# Mutating an antibody Fv against an AlpA-family transcriptional regulator

Target, from Sutterellaceae (possibly a single domain): MLKEKMMSNERISGVQAVRLIPAKTVARILNINVRTVWKFMQNKPNFPQPLKRFPRYTRWNEADILNWRDTPQI

Starting Fv: VH: QVQLVQSGAEVKKPGSSVKVSCKASGYTLTLHSLHWVRQAPGQGLEWIGYIEALVGYTEYNQKFKDKATITADESTNTAYMELSSLRSEDTAVYYCARGFSVLAYWGQGTLVTVSS VL: DIQMTQSPSTLSASVGDRVTITCSASSSIYSVHWYQQKPGKAPKLLIYTTSKLYSGVPARFSGSGSGTEFTLTISSLQPDDFATYYCHQGSSGPWTFGQGTKVEVK

The predicted pose of the binder on its target:
Amino acid sequence: MLKEKMMSNERISGVQAVRLIPAKTVARILNINVRTVWKFMQNKPNFPQPLKRFPRYTRWNEADILNWRDTPQI
Amino acid sequence: QVQLVQSGAEVKKPGSSVKVSCKASGYTLTLHSLHWVRQAPGQGLEWIGYIEALVGYTEYNQKFKDKATITADESTNTAYMELSSLRSEDTAVYYCARGFSVLAYWGQGTLVTVSS
Amino acid sequence: DIQMTQSPSTLSASVGDRVTITCSASSSIYSVHWYQQKPGKAPKLLIYTTSKLYSGVPARFSGSGSGTEFTLTISSLQPDDFATYYCHQGSSGPWTFGQGTKVEVK
Repeated sequence: MLKEKMMSNERISGVQAVRLIPAKTVARILNINVRTVWKFMQNKPNFPQPLKRFPRYTRWNEADILNWRDTPQI
Repeated sequence: QVQLVQSGAEVKKPGSSVKVSCKASGYTLTLHSLHWVRQAPGQGLEWIGYIEALVGYTEYNQKFKDKATITADESTNTAYMELSSLRSEDTAVYYCARGFSVLAYWGQGTLVTVSS
Repeated sequence: DIQMTQSPSTLSASVGDRVTITCSASSSIYSVHWYQQKPGKAPKLLIYTTSKLYSGVPARFSGSGSGTEFTLTISSLQPDDFATYYCHQGSSGPWTFGQGTKVEVK
């Protein structure tokens, strides 16, 4: 099911490939633990919010996470 | 606006410890990651570790895991780094810096000199 | 650990010269960041995410690259640009810097 959703993500975006990632993958990309991902979502200024398309799954656009990581925070 | 002001230079003997402070102003310390970076005389920049004061989470460069301890005091908006068992090769300027992976705000640096 | 290797280590240049500094990563990374440091001063952020200028940075600075090879270019060197430059990766812990490139007066 997750693999099928990852494949259809590319088609749903239409313009470019969109990789959707779970909290565990966000934690790995940011070099933090999963608990901290939830704290960032709740409290960090401008932290990327999970997509609302999947109310039963918490998923982020990978590019948003990478861009947030690599942008200076004001 | 955003400023990081570090404690003054230290001269230490081998085997002792030092605690360097980094006082943040213009923002609340728990809202952003704070890093420590060192620069030995004539050398490049070396990442030591960071703290997420919001949750008390720390991560260290493995090289410094037994050397450095990073803490924060929310009530004074101040981060600290303690260096233990000092040796002459620990002589360096130590910087604190704010940012997640991009360090836009830096303290002025603290020279720690270890000599007998 | 991702090792960042800068080239050259030292560069002699004159005002008006085009200066190019390269940074090689030991494995593919998303982006690099560039810092300028003058003696006795903390580093200053110049470029983030490979090519984006930080606030207040003159347009003569530019960055490019992808994968493992990245460059910083100063299109026409000014007196204020004599300094040491560091590349930096924040993609994989531990975060690492290049060894630095000193740009000095010819």

Numbering is sequential along each chain, and residues not labelled heavy-chain or light-chain belong to the target. The starting Fv spanned the helix bearing Phe40, the adjacent loop at Lys44, and the C-terminal stretch from Leu66 to Gln73.

All structures and outcomes here are model predictions, probable but experimentally untested. Each round was compared with the incumbent, the best design so far.

## 1. Heavy-chain L31S

Heavy-chain Leu31 hydrogen-bonded to Lys44 through its backbone. The L31S variant scored about level with the incumbent and was not kept. Serine retained the bond, which needs no particular side chain.

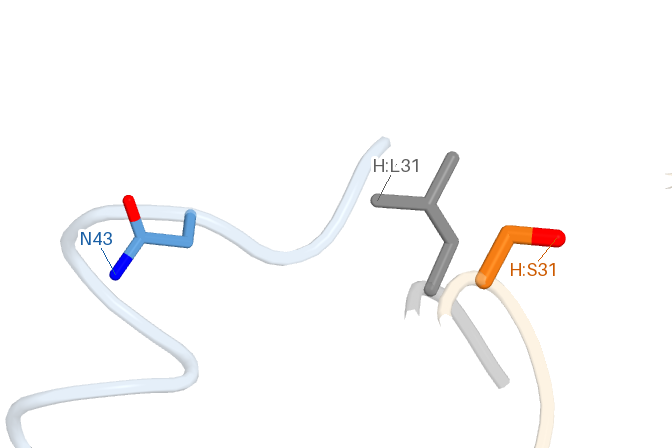
Heavy-chain L31S near Asn43, with the old side chain gray, the new one orange and target residues blue. Throughout, dashed lines are the polar contacts of just the one model drawn; the text counts only contacts that most of the models share.

## 2. Light-chain G90T

Light-chain Gly90 only grazed Arg69 and Asp70. Threonine there scored below the incumbent. It added no contact, while heavy-chain Glu52 moved from Phe40 and its Lys44 salt bridge toward Ile32 and Thr36. The extra bulk may have shifted the whole Fv.

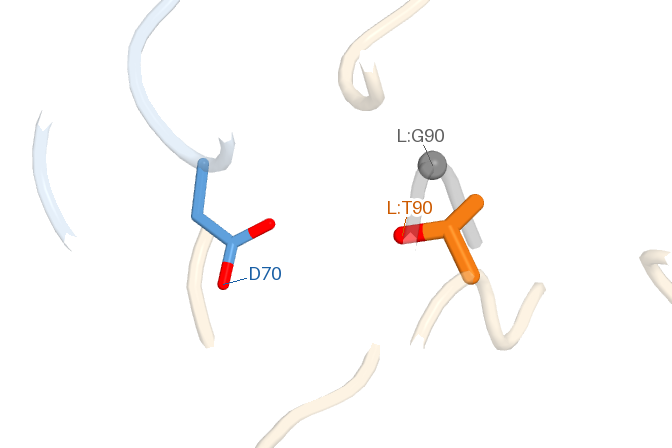
Light-chain G90T beside Asp70.

## 3. Light-chain Y30D

Light-chain Tyr30 packed against Leu66 and Asp70. With aspartate in its place, the design scored below the incumbent and could not be placed reliably on the target. Losing the ring and bringing a negative charge near Asp70 were both plausible causes.

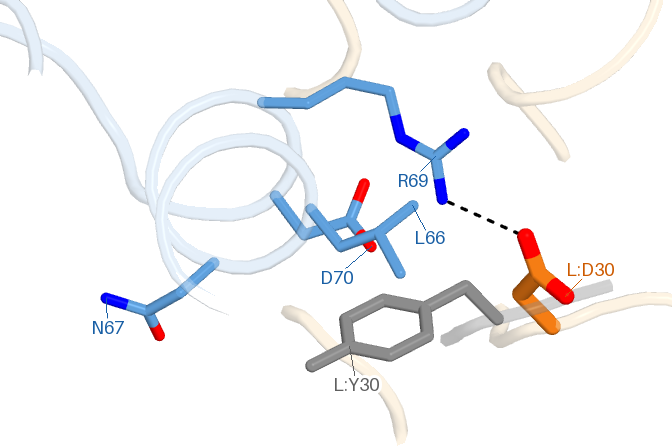
Light-chain Y30D with Leu66, Asn67, Arg69 and Asp70.

## 4. Light-chain Y48R

Light-chain Tyr48, a framework residue, lay against Thr71 and Pro72. The arginine variant scored below the incumbent. It kept that packing and hydrogen-bonded to the Asp70 backbone, but heavy-chain Glu52 again left Phe40 and Lys44. A local gain apparently did not offset the disturbance across the interface.

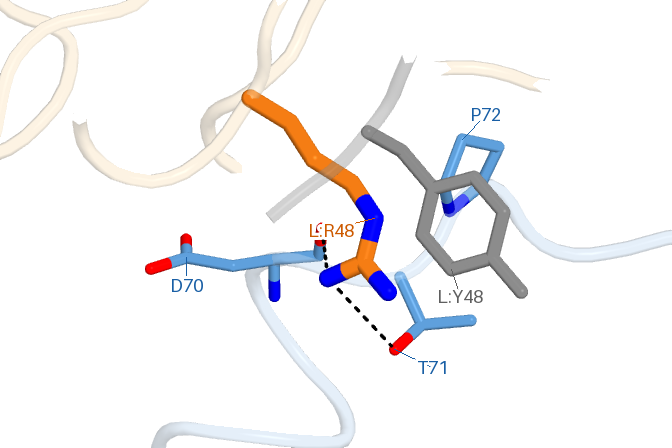
Light-chain Y48R with Asp70, Thr71 and Pro72.

## 5. Light-chain T49K

Light-chain Thr49, in CDR-L2, packed on Asp70 and hydrogen-bonded to its backbone. T49K scored above the incumbent and was carried forward. Lysine still lay against Asp70 but now hydrogen-bonded to Asn67. Its reach, and its positive charge beside an acidic residue, probably both helped.

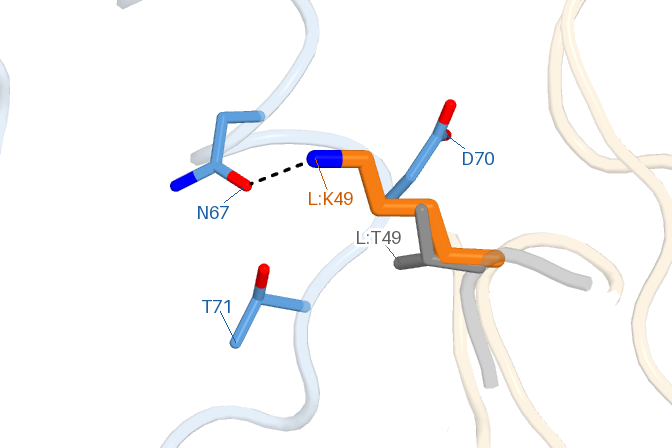
Light-chain T49K with Asn67, Asp70 and Thr71.

## 6. Heavy-chain L31Q

In the new incumbent, heavy-chain Leu31 touched Pro45 as well as bonding to Lys44. Glutamine left the score essentially unchanged and was not adopted. Both contacts persisted, suggesting that neither required leucine.

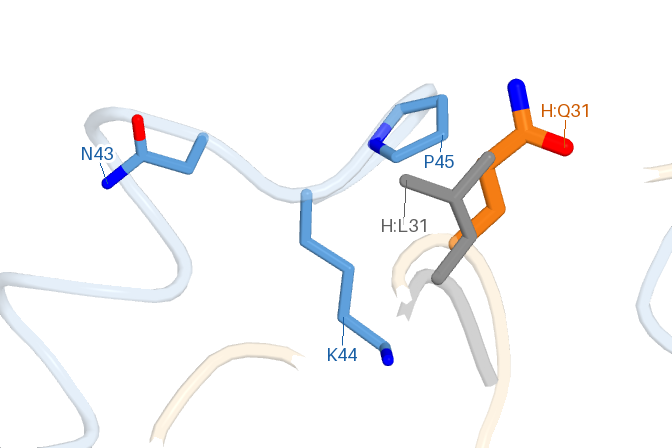
Heavy-chain L31Q with Asn43, Lys44 and Pro45.

## 7. Light-chain S31E

Light-chain Ser31, in CDR-L1, hydrogen-bonded to Asp70. The glutamate variant scored far below the incumbent, and its position on the target became uncertain. A longer, negatively charged side chain probably crowded and repelled Asp70.

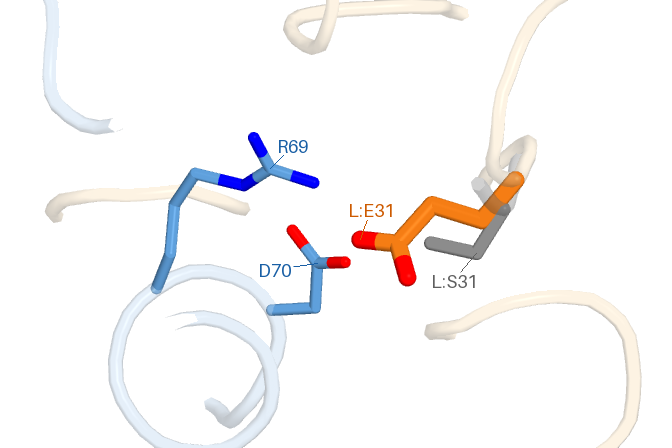
Light-chain S31E, laid onto the earlier design's pose, with Arg69 and Asp70.

## 8. Light-chain H33N and S92Y

Light-chain His33 packed on Asp70, and light-chain Ser92 brushed Asn31. Together, H33N and S92Y scored about the same as the incumbent, which stayed. Neither new residue held a steady contact. Hydrogen bonds to Arg69 and Asp70 were lost elsewhere, perhaps offset by light-chain Tyr30 settling against Arg69.

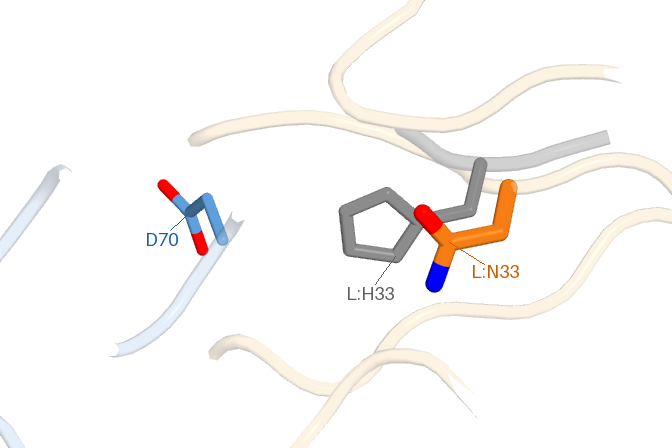
Light-chain H33N beside Asp70.

## 9. Heavy-chain Y57I and A104N

Heavy-chain Tyr57 by now only skimmed Asn31 and Asn33, and heavy-chain Ala104 scarcely reached Pro72. The double mutant scored above the incumbent and replaced it. Isoleucine remained peripheral, near Asn33 and Thr36, whereas asparagine packed on Pro72 and hydrogen-bonded to the Qln73 backbone. That grip on the target's tail may have outweighed contacts lost at Asn31, Lys39 and Arg69, but neither mutation was tested alone.

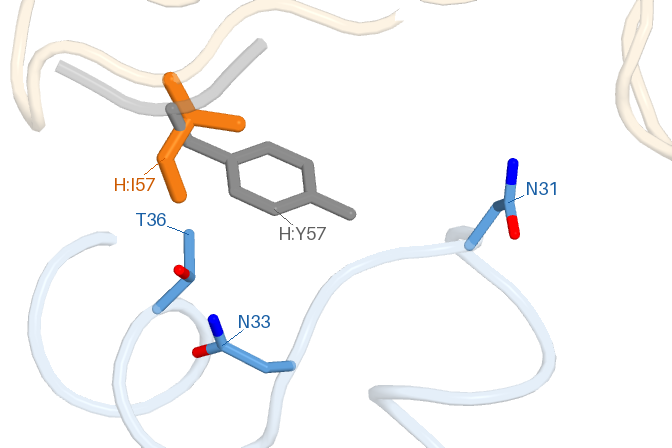
Heavy-chain Y57I with Asn31, Asn33 and Thr36.

## 10. Light-chain S91R

Light-chain Ser91 now sat loosely by Ile29 and Arg69. Arginine scored on a par with the incumbent and was set aside. It hydrogen-bonded to the Leu30 backbone and packed on Arg69, gains possibly cancelled by pairing like charges.

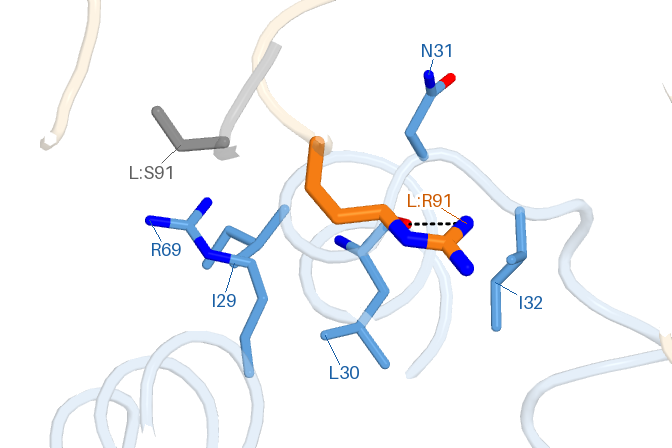
Light-chain S91R with Ile29 through Ile32 and Arg69.

## 11. Heavy-chain E52Y and light-chain Y48F

Heavy-chain Glu52 packed on Phe40 and formed a salt bridge with Lys44; light-chain Tyr48 rested on Thr71 and Pro72. The combined mutations scored below the incumbent. Both new rings preserved the packing, but the salt bridge became a hydrogen bond, and heavy-chain contacts with Asn43, Pro45 and Gln73 disappeared. The lost charge pair was a likely cause, although the effect of Y48F could not be separated.

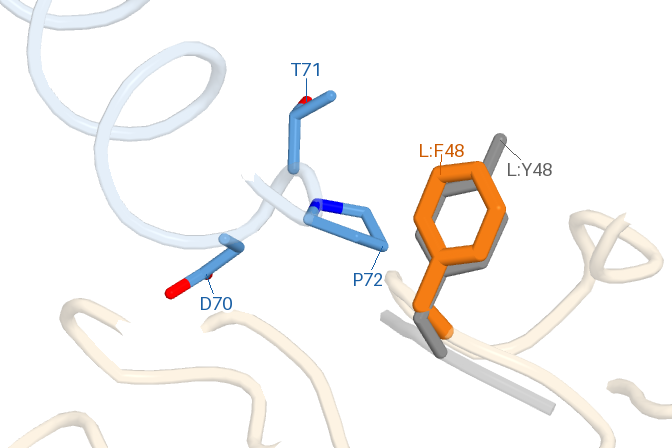
Light-chain Y48F with Asp70, Thr71 and Pro72.

## 12. Light-chain Y54D

Light-chain Tyr54 packed against Pro72. Aspartate scored roughly even with the incumbent, so tyrosine remained. The shorter side chain hardly reached Pro72, but other residues covering that proline may have made the ring dispensable.

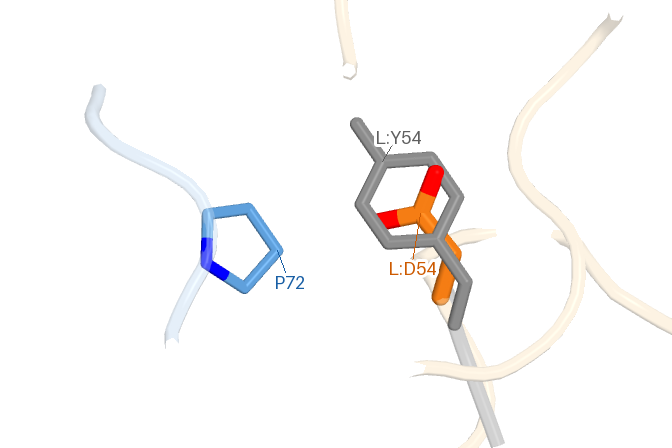
Light-chain Y54D beside Pro72.

## 13. Light-chain W95S

Light-chain Trp95, in CDR-L3, made only glancing contact with Asn31. The serine variant scored above the incumbent and took its place. Serine had no steady contact, but packing appeared between heavy-chain Leu54 and Lys39, light-chain Tyr30 and Asp70, and light-chain Ser91 and Arg69. Light-chain Ser31 lost its bond to Asp70. Removing the bulky ring may have let neighbouring loops settle closer.

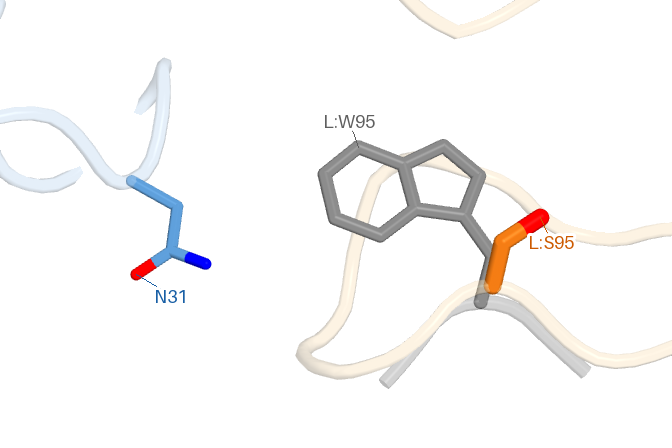
Light-chain W95S near Asn31.

## 14. Heavy-chain L54G

Heavy-chain Leu54 covered Lys39, Phe40 and Asn43. With glycine the score barely moved, and the mutation was not retained. That packing vanished, and heavy-chain Ile57 took over Thr36 from heavy-chain Val55. The contacts did not explain why the loss was tolerated.

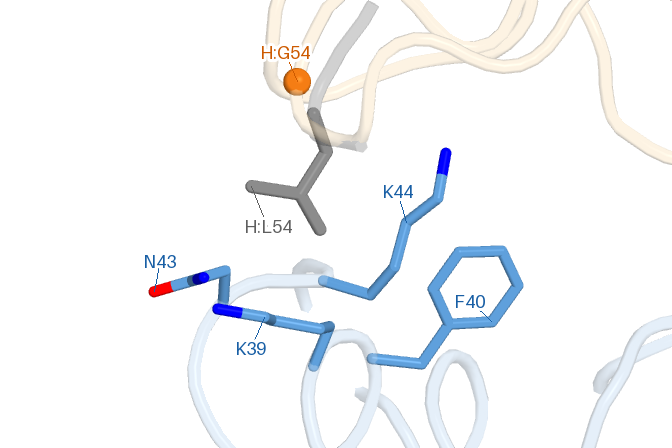
Heavy-chain L54G with Lys39, Phe40, Asn43 and Lys44.

## 15. Heavy-chain L29I and L31Q

Heavy-chain Leu29 had no stable target contact, while heavy-chain Leu31 engaged Lys44 and Pro45. The pair of mutations scored level with the incumbent and was dropped. Isoleucine also stayed clear of the target, and glutamine reproduced the existing contacts.

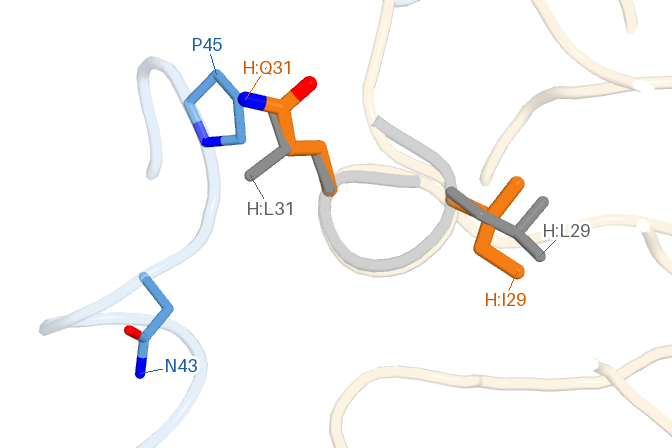
Heavy-chain L31Q and L29I near Asn43 and Pro45.

## 16. Heavy-chain L31Q

L31Q was next made alone, again where heavy-chain Leu31 met Lys44 and Pro45. It scored neither clearly above nor below the incumbent, which stood. The contacts were unchanged, consistent with a position that worked mainly through its backbone.

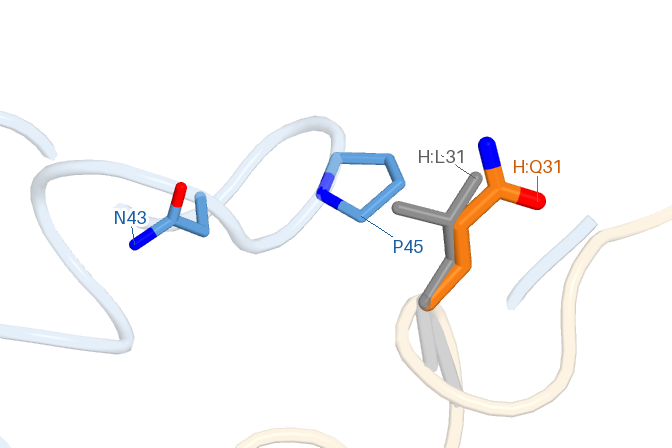
Heavy-chain L31Q with Asn43 and Pro45.

## 17. Light-chain S92Y

Light-chain Ser92 no longer touched the target consistently. Tyrosine scored about equal to the incumbent and was not kept. It only grazed Arg69. Light-chain Ser91 gained hydrogen bonds to Arg69 and Asp70 while light-chain Tyr30 left Asp70, apparently an even trade.

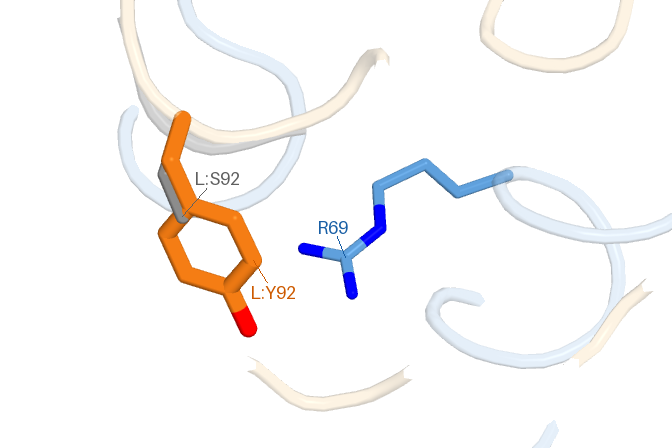
Light-chain S92Y beside Arg69.

## The best design

The best design came from round 13 and carried heavy-chain Y57I and A104N with light-chain T49K and W95S. It scored far above the starting Fv, with a confidently predicted interface.

Final Fv: VH: QVQLVQSGAEVKKPGSSVKVSCKASGYTLTLHSLHWVRQAPGQGLEWIGYIEALVGITEYNQKFKDKATITADESTNTAYMELSSLRSEDTAVYYCARGFSVLNYWGQGTLVTVSS VL: DIQMTQSPSTLSASVGDRVTITCSASSSIYSVHWYQQKPGKAPKLLIYKTSKLYSGVPARFSGSGSGTEFTLTISSLQPDDFATYYCHQGSSGPSTFGQGTKVEVK

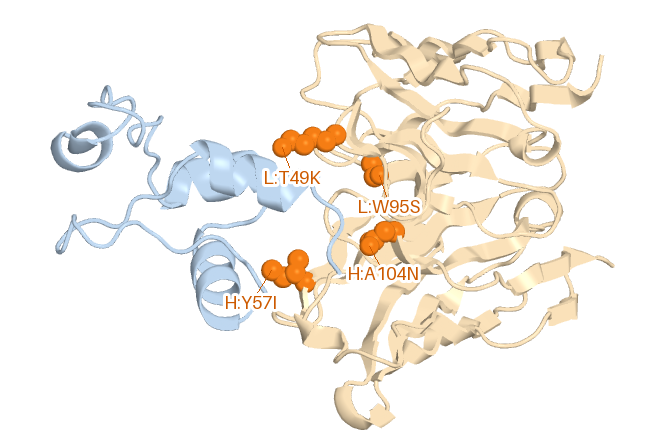
The final complex, with the target pale blue, the binder pale orange and side chains differing from the start as orange spheres.

## What the predictions favored

The modelled interface centred on CDR-H3, although its main contacts were not mutated. Heavy-chain Phe100 packed against Leu30, Phe40, Trp68 and Arg69, heavy-chain Ser101 hydrogen-bonded to Arg69 and Asp70, and heavy-chain Val102 covered Asp70 through Pro72. Polar side chains at heavy-chain 98 and 104 held the backbone of the target's tail, while light-chain Leu45 and Tyr48 lay against Pro72.

Around Asp70, the predictions favored a long, positive side chain at light-chain 49, tyrosine at light-chain 30 and small neutral residues at light-chain 31 and 90. Across the site they favored an acid at heavy-chain 52, since each variant seen to lose its Lys44 salt bridge scored lower. Serine was preferred to bulky tryptophan at light-chain 95. Heavy-chain 31 and 54 and light-chain 54, 91 and 92 tolerated the substitutions tried.

The predictions argued against acids at light-chain 30 and especially 31, and against mutations that gained a local hydrogen bond while displacing the heavy chain from Phe40 and Lys44.